# Mutating a minibinder against hypoxia-inducible factor-proline dioxygenase

The target is hypoxia-inducible factor-proline dioxygenase.

Target sequence: MVACYPGNGTGYVKHVDNPSHDGRCITCIYYLNKNWTEEHGGVLRIFPEGKSYVADVQPLFDRLLFFWSDRRNPHEVQPSYSSRYAITVWYFDAAERAEAKRTCASVSVLTENNCTGQRG

Starting binder: MSYKTLKKVKLKNGEIEFTEDFLIFRDKNGKEVLRFDYLNITLEIFGNPKKLDSESIRIIIDRPSEGKIFRVYLGNELVFELKR

Co-folded model of the target and the binder:
């Protein structure tokens, strides 16, 4: 999945990628933003489950980030003040994915962004 | 299998093993659960990695196309860094 945040102060609300056992176990994000500075905002802020600290990741050019997709890593994108580009790919746990298919006819993200992690 | 272990970091229910070419998550029985080839940027999953530790883990690779800087955080602590 490719995302662009147009830099008008838009971000993305705090969420968990896989809160409900849809099979996703690892989130991979690749950032494309040349010459990104702190004034541009757009920080990925992770709120590790049960912790009092946050983990901030700048969306720097040519940066790969991997983290657990489940409820251990609620996260948000803070307001962006320049065009912010990222590619997201998810890796799946095969057993959880198979179970999700049996209990839900549609797990919308499971086939869309598997080009790099489809086999694991 | 010819790799050299650079560091091991204990997890609640396993460990992370760092080599020159791979990051490997192992369960408490030593079985590979996840293997990340940080030089070729490939990831293989052989089991459920979320059972290994409740801690938030971040892997950051800067400039994978050039002289890579590979960093792994366990919680808010940097536990491994490799610059190529």
């Amino acid at each position: 999945m490719v995302a662009c945040y147009p830099g008008n102060g838009t971000g993305y609300v705090k969420h968990v990628d896989n809160p409900s056992h849809d099979g996703r176990c690892i989130t991979c994000i690749y950032y494309l933003n040349k010459n990104w500075t702190e004034e541009h905002g757009g920080v990925l802020r992770i709120f590790p489950e049960g912790k009092s600290y946050v983990a901030d990741v700048q969306p720097l050019f040519d940066r790969l980030l991997f983290f657990w997709s489940d409820r251990r890593n609620p996260h948000e994108v803070q307001p962006s003040y320049s065009s912010r580009y990222a590619i997201t790919v998810w890796y799946f746990d095969a057993a959880e994915r198979a179970e999700a298919k049996r209990t839900c006819a549609s797990v919308s993200v499971l086939t869309e962004n598997n080009c790099t992690g489809q086999r694991g | 299998m010819s790799y050299k272990t650079l560091k091991k970091v204990k997890l609640k229910n396993g460990e992370i093993e760092f080599t020159e070419d791979f990051l490997i998550f192992r369960d408490k029985n030593g079985k590979e659960v996840l293997r990340f080839d940080y030089l070729n940027i490939t990831l293989e999953i052989f089991g459920n990695p979320k059972k290994l530790d409740s801690e938030s883990i971040r892997i950051i690779i800067d400039r994978p196309s050039e002289g890579k800087i590979f960093r792994v955080y366990l919680g808010n602590e940097l536990v491994f860094e490799l610059k190529r």

Every structure and binding outcome here is a computer prediction, not a measurement.

Variant 1. The starting binder, our first lead, receives I60Q and D62Y. Its I60 rests against target V57, R63 and L65, and its D62 forms a salt bridge with target R63. The variant is predicted to underperform the current lead and is dropped. It has no reliably modelled position on the target, so new contacts cannot be read. Placing a polar amide against a largely hydrophobic patch and removing a charge pair could both contribute.

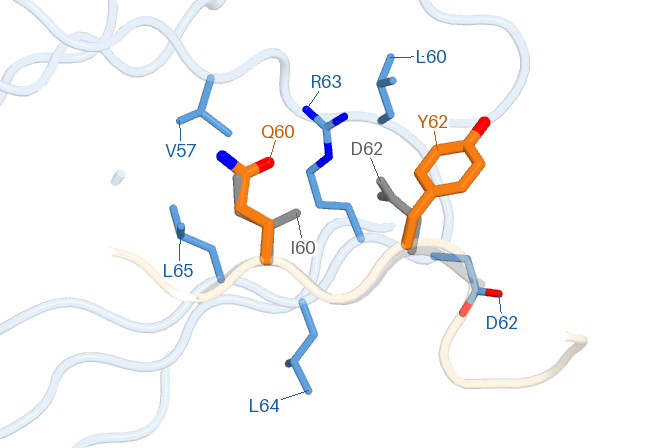
Binder mutations I60Q and D62Y, with old side chains gray, new ones orange and target residues, including V57, R63 and L65, blue. In every panel, a dashed line is a polar contact in that particular model; the text follows the consensus of the predictions, so the two can differ.

Variant 2. Next come F36V and I57T. Binder F36, on a strand, touches target F66, while the loop residue I57 touches target W68. With these mutations, binding is expected to improve, and the variant becomes the current lead. V36 makes no lasting contact, but T57 both packs against and hydrogen-bonds to target W68. Binder L43 also gains contact with target F66, and binder I45 with target I26. The added hydrogen bond or the repacking may help, though neither mutation is tested alone.

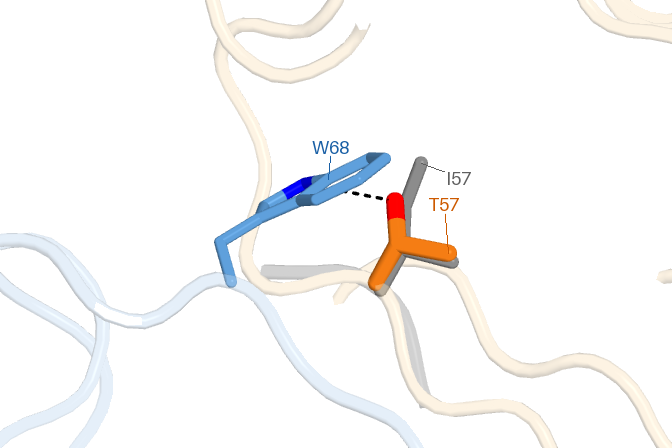
Binder mutation I57T beside target W68.

Variant 3. L43F and E44T alter neighbouring strand positions. Binder L43 sits among target I26, F66 and Y91, whereas E44 has no consistent partner. The predicted consequence is weakened binding, so the lead stands. F43 keeps target F66 and Y91, but both it and binder I45 lose target I26, and T44 remains unengaged. A rigid ring may fit this hydrophobic surface less well than leucine, although E44T could share the blame.

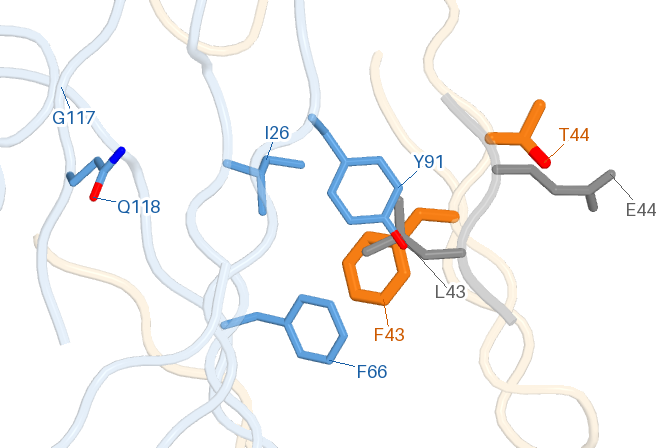
Binder mutations L43F and E44T with target residues including I26, F66 and Y91.

Variant 4. D62Y is now tried alone, replacing the binder aspartate that pairs with target R63. The computed verdict is destabilizing for binding, and the mutation is discarded. Y62 lies against target L60 and R63, but the salt bridge is gone, as is the hydrogen bond from binder T57 to target W68. Packing by a neutral ring appears to be a poor substitute for a negative charge beside this arginine.

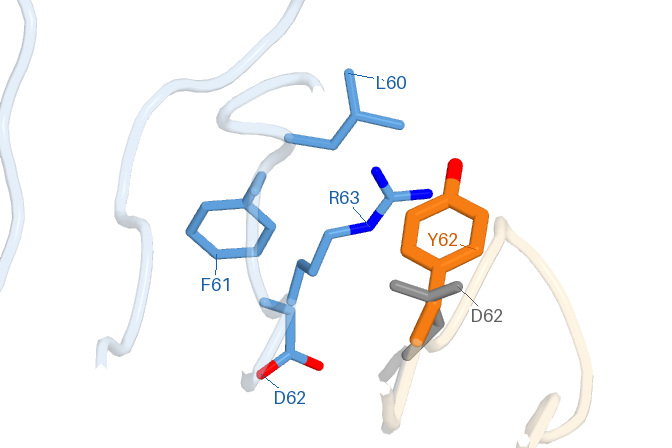
Binder mutation D62Y near target L60, F61, D62 and R63.

Variant 5. The mutations are E55W and I61T. Binder E55 only grazes target K51, Y53, W68 and R72, while I61 meets target L64 through both packing and a backbone hydrogen bond. After these changes, the binder is predicted to bind far more loosely, and neither is kept. W55 hardly reaches target W68. T61 retains the backbone bond but loses the packing. Shrinking a hydrophobic strand residue and removing an acid near positive target residues are both plausible costs.

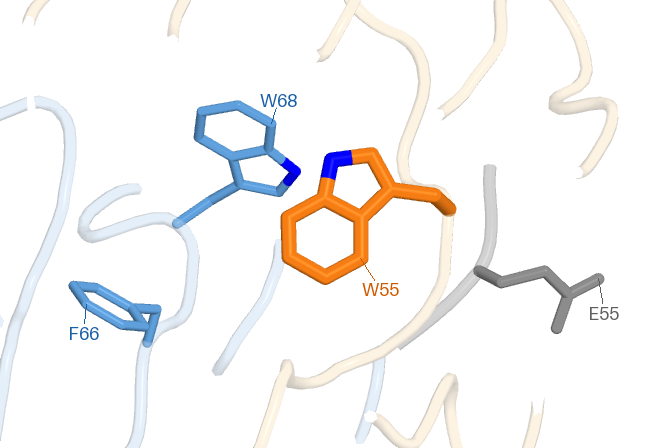
Binder mutation E55W near target F66 and W68, with the old binder overlaid on the new pose.

Variant 6. L43F is paired with K50V. Binder L43 contacts target I26, F66 and Y91, and the loop residue K50 touches target D70 and forms a salt bridge with target E96. This binder falls behind the current lead in the prediction and is set aside. The pose shifts: F43 meets target C28, L64, F66 and Y91, while V50 meets target C25 and W68 and makes a backbone hydrogen bond to target R72. These gains may not repay the lost salt bridge and the lost hydrogen bond from binder S56 to target N73.

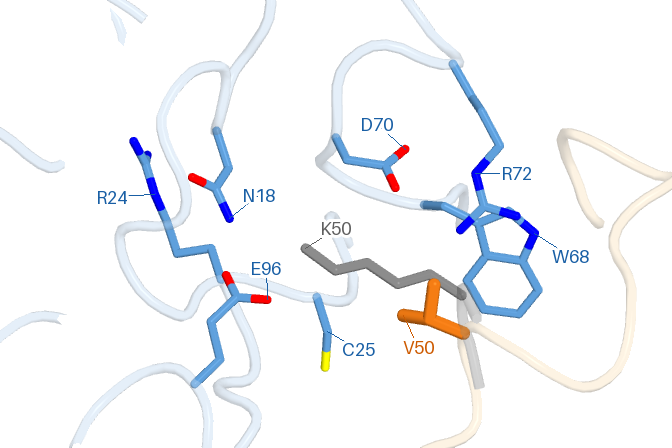
Binder mutation K50V with target residues including C25, W68, D70, R72 and E96.

Variant 7. F18L and R58P come together. Binder F18 has no stable target contact, while R58, in the loop just before the strand that pairs with the target, touches target I46, A55 and L65. If both are introduced, modelled binding improves, making this the current lead. L18 stays unengaged and P58 keeps only target I46. However, binder V36 now reaches target F66, and binder I41 reaches target Y30 and L64. Proline restricts the backbone and may hold the loop in a useful shape, though F18L could also contribute.

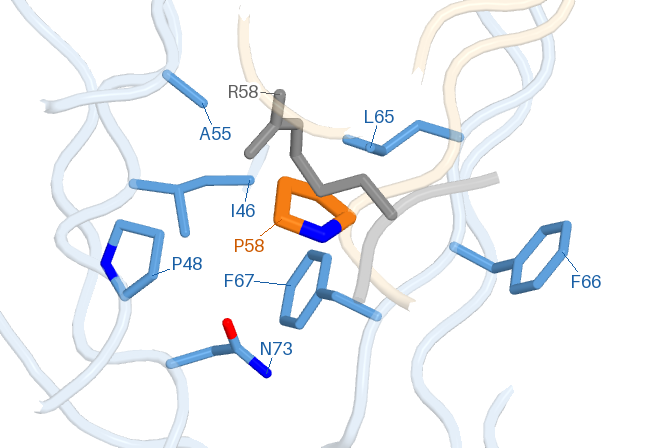
Binder mutation R58P with target residues including I46, A55 and L65.

Variant 8. This variant carries L34F and E66W. Binder L34 leans on target I26 and W68, and the loop residue E66 forms a salt bridge with target K34 and touches target F61. The computed consequence is preserved binding, and the lead is unchanged. F34 keeps the same partners, while W66 has no steady ones. Position 34 seems to accommodate a larger hydrophobic group, and the contacts of binder E66 may matter little, unless opposing effects cancel.

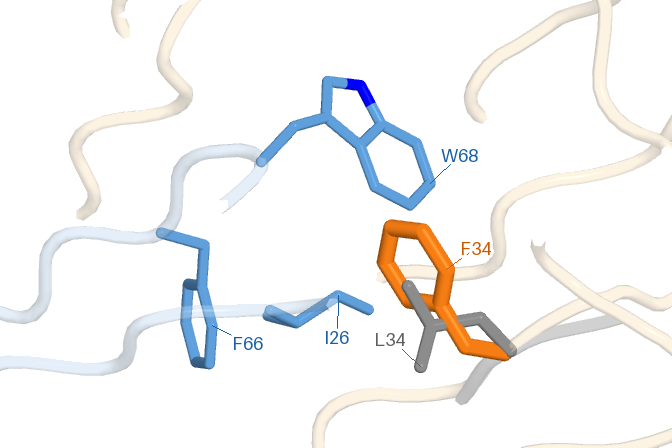
Binder mutation L34F beside target I26, F66 and W68.

Variant 9. T57I and P58R restore the starting residues at these loop positions. Binder T57 touches target F66, F67 and W68 and hydrogen-bonds to the W68 backbone, while P58 touches target I46. The change is predicted to destabilize binding, so T57 and P58 stay. I57 retains only its packing with target W68. R58 regains target A55 and L65, but binder V36 and I41 lose their packing. The result supports threonine and proline as a pair, perhaps because they combine a polar anchor with a constrained backbone.

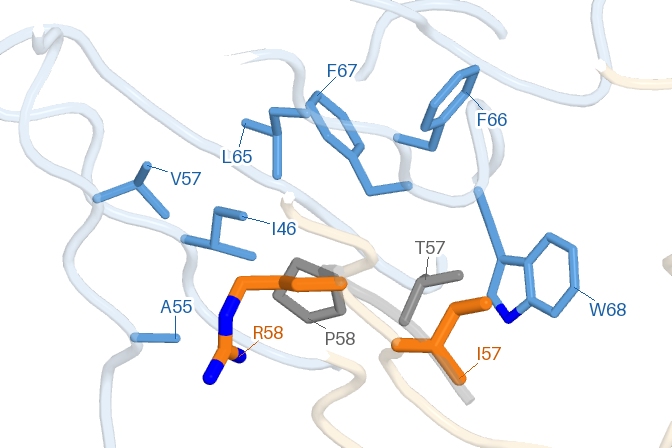
Binder mutations T57I and P58R with target residues including I46, A55, L65 and W68.

Variant 10. P49W and D53L lie in the same binder loop. P49 brushes target C25 and W68, and D53 makes a backbone hydrogen bond to target W68. After these mutations, the binder is expected to bind more loosely, and the lead stands. W49 packs against target C25, W68 and D93 and hydrogen-bonds to the last, while the backbone of L53 bonds to target R72. These richer contacts do not explain the decline, although binder I45 does lose target I26.

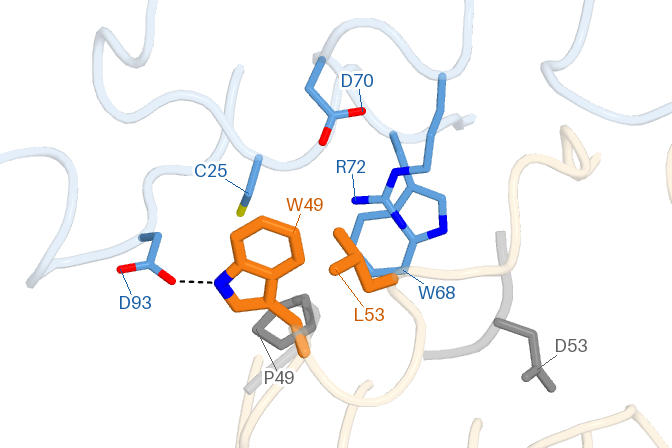
Binder mutations P49W and D53L with target C25, W68, D70, R72 and D93.

Variant 11. E66L alone replaces the binder glutamate that pairs with target K34 and touches target F61. The variant matches the current lead in predicted binding and is not adopted. L66 finds no lasting partner, and the backbone bond between binder R63 and target D62 also disappears. The salt bridge from position 66 therefore seems dispensable, possibly because water competes well for charges on a loop.

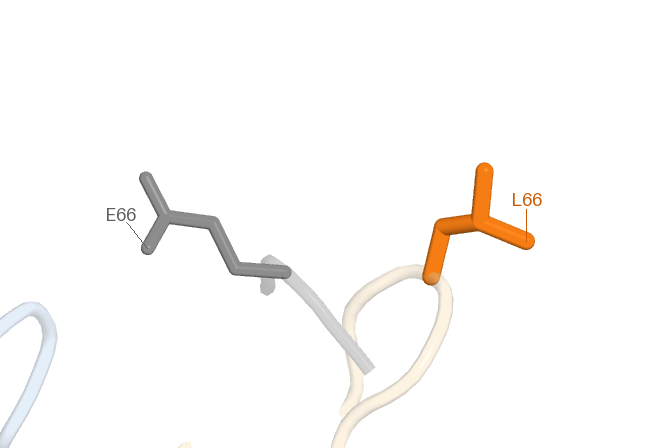
Binder mutation E66L, with the old binder overlaid on the new pose and no target residue near enough to draw.

Variant 12. Here the mutations are D53F and R63Y. The backbone of binder D53 bonds to target W68. Binder R63 hydrogen-bonds to target Y30 and engages target D62 through packing, a salt bridge and a backbone bond. With both introduced, binding is expected to weaken, so neither is retained. F53 packs against target I26 and W68 and adds a backbone bond to target R72, but Y63 keeps only its backbone bond. Losing the arginine's polar interactions may outweigh the new aromatic packing.

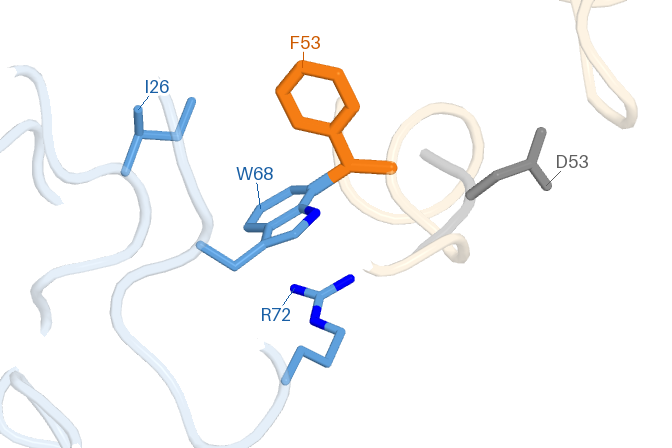
Binder mutation D53F beside target I26, W68 and R72.

Variant 13. I41D and E66D each introduce an aspartate. Binder I41 nestles against target Y30 and L64, and E66 contacts target K34 and F61. The modelled consequence is weaker binding, and the lead stays. Neither aspartate holds a target contact, and binder L43 loses its packing with target I26 and its backbone bond to target Y91. Because other replacements at position 66 are tolerated, the likelier cause is I41D, which puts a charge against a hydrophobic surface.

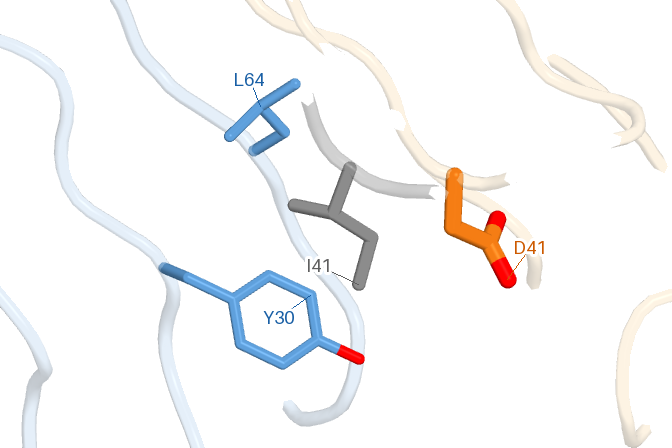
Binder mutation I41D beside target Y30 and L64.

Variant 14. I60Y is combined with E66L. Binder I60 lies against target V57, R63 and L65, while E66 meets target K34 and F61. The computed verdict is neutral for binding, leaving the lead in place. Y60 keeps the isoleucine's partners, and L66 again has none. Since E66L alone is also neutral, position 60 appears to accept tyrosine, whose ring can cover the same patch.

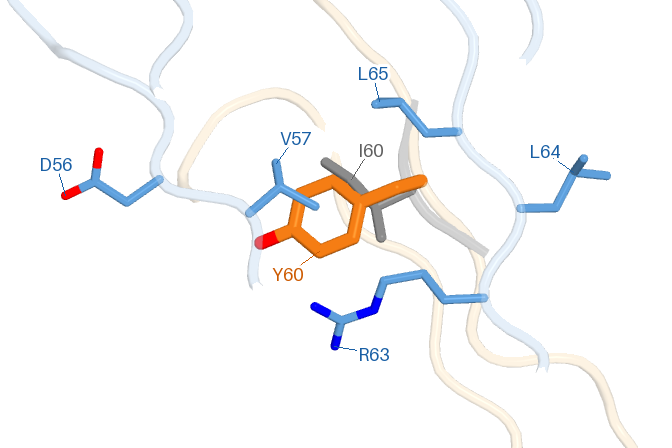
Binder mutation I60Y with target residues including V57, R63 and L65.

Variant 15. S56H changes a binder loop serine that only skims target W68. After this mutation, the binder is predicted to bind more tightly and becomes the current lead. H56 makes just a glancing contact with target Y53. Elsewhere, binder L43 gains target C28, binder I45 gains target Y91, and binder P49 forms a backbone bond to target W68, while some packing against target I26 and L64 is lost. The histidine's own contacts do not explain the gain, which may come from indirect adjustment of the interface.

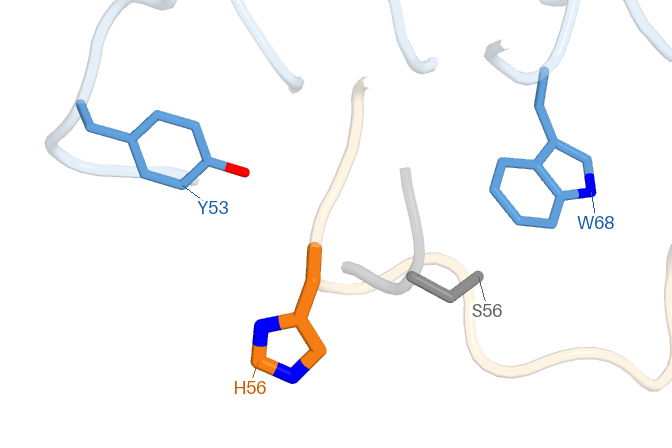
Binder mutation S56H near target Y53 and W68.

Variant 16. The mutations are S54D and I60P. Binder S54 touches target W68 and hydrogen-bonds to target R72, and I60 contacts target V57, R63 and L65. The variant is predicted to fall far short of the current lead and is rejected. Its placement on the target is too uncertain to assign contacts. Proline lacks an amide hydrogen and fits strands poorly, so it may distort the backbone pairing on either side of position 60. S54D could add to the damage.

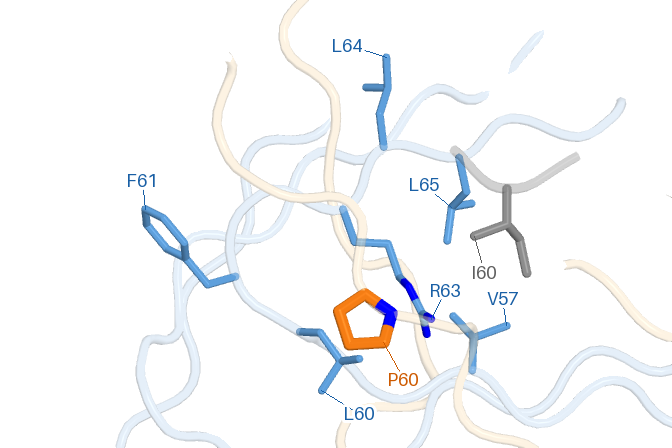
Binder mutation I60P near target V57, R63 and L65, with the variant overlaid on the earlier design's pose.

The best design overall is variant 15, which carries F18L, F36V, S56H, I57T and R58P. It is predicted to bind far better than the starting binder, and its interface is modelled with confidence.

Final binder: MSYKTLKKVKLKNGEIELTEDFLIFRDKNGKEVLRVDYLNITLEIFGNPKKLDSEHTPIIIDRPSEGKIFRVYLGNELVFELKR

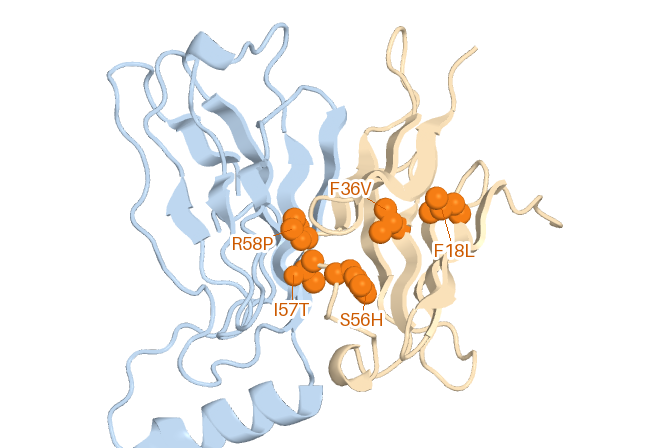
The whole final complex, with the target pale blue, the binder pale orange and side chains that differ from the start as orange spheres.

For this target, the predictions favor a binder strand whose I59 and I61 pair through their backbones with target F66 and L64. Between them, position 60 suits a substantial nonpolar surface, from isoleucine or tyrosine. Hydrophobic binder residues at 25, 34, 36, 41, 43 and 45 cover the target face formed by I26, C28, Y30, L64, F66, W68 and Y91. Complementary charges border this core: binder D62 with target R63, binder R63 with target D62, binder K50 with target E96, and binder E55 with target K51. Of these, only the first is tested in isolation. In the loop leading into the strand, the predictions favor histidine at 56 and the threonine and proline pair at 57 and 58, whereas binder position 66 is permissive.

The predictions argue against trading those bordering charges for bulky or hydrophobic groups, even when new contacts appear. On the evidence of paired mutations, they also disfavor aspartate at binder position 41, phenylalanine at 43, glutamine or proline at 60, and threonine at 61.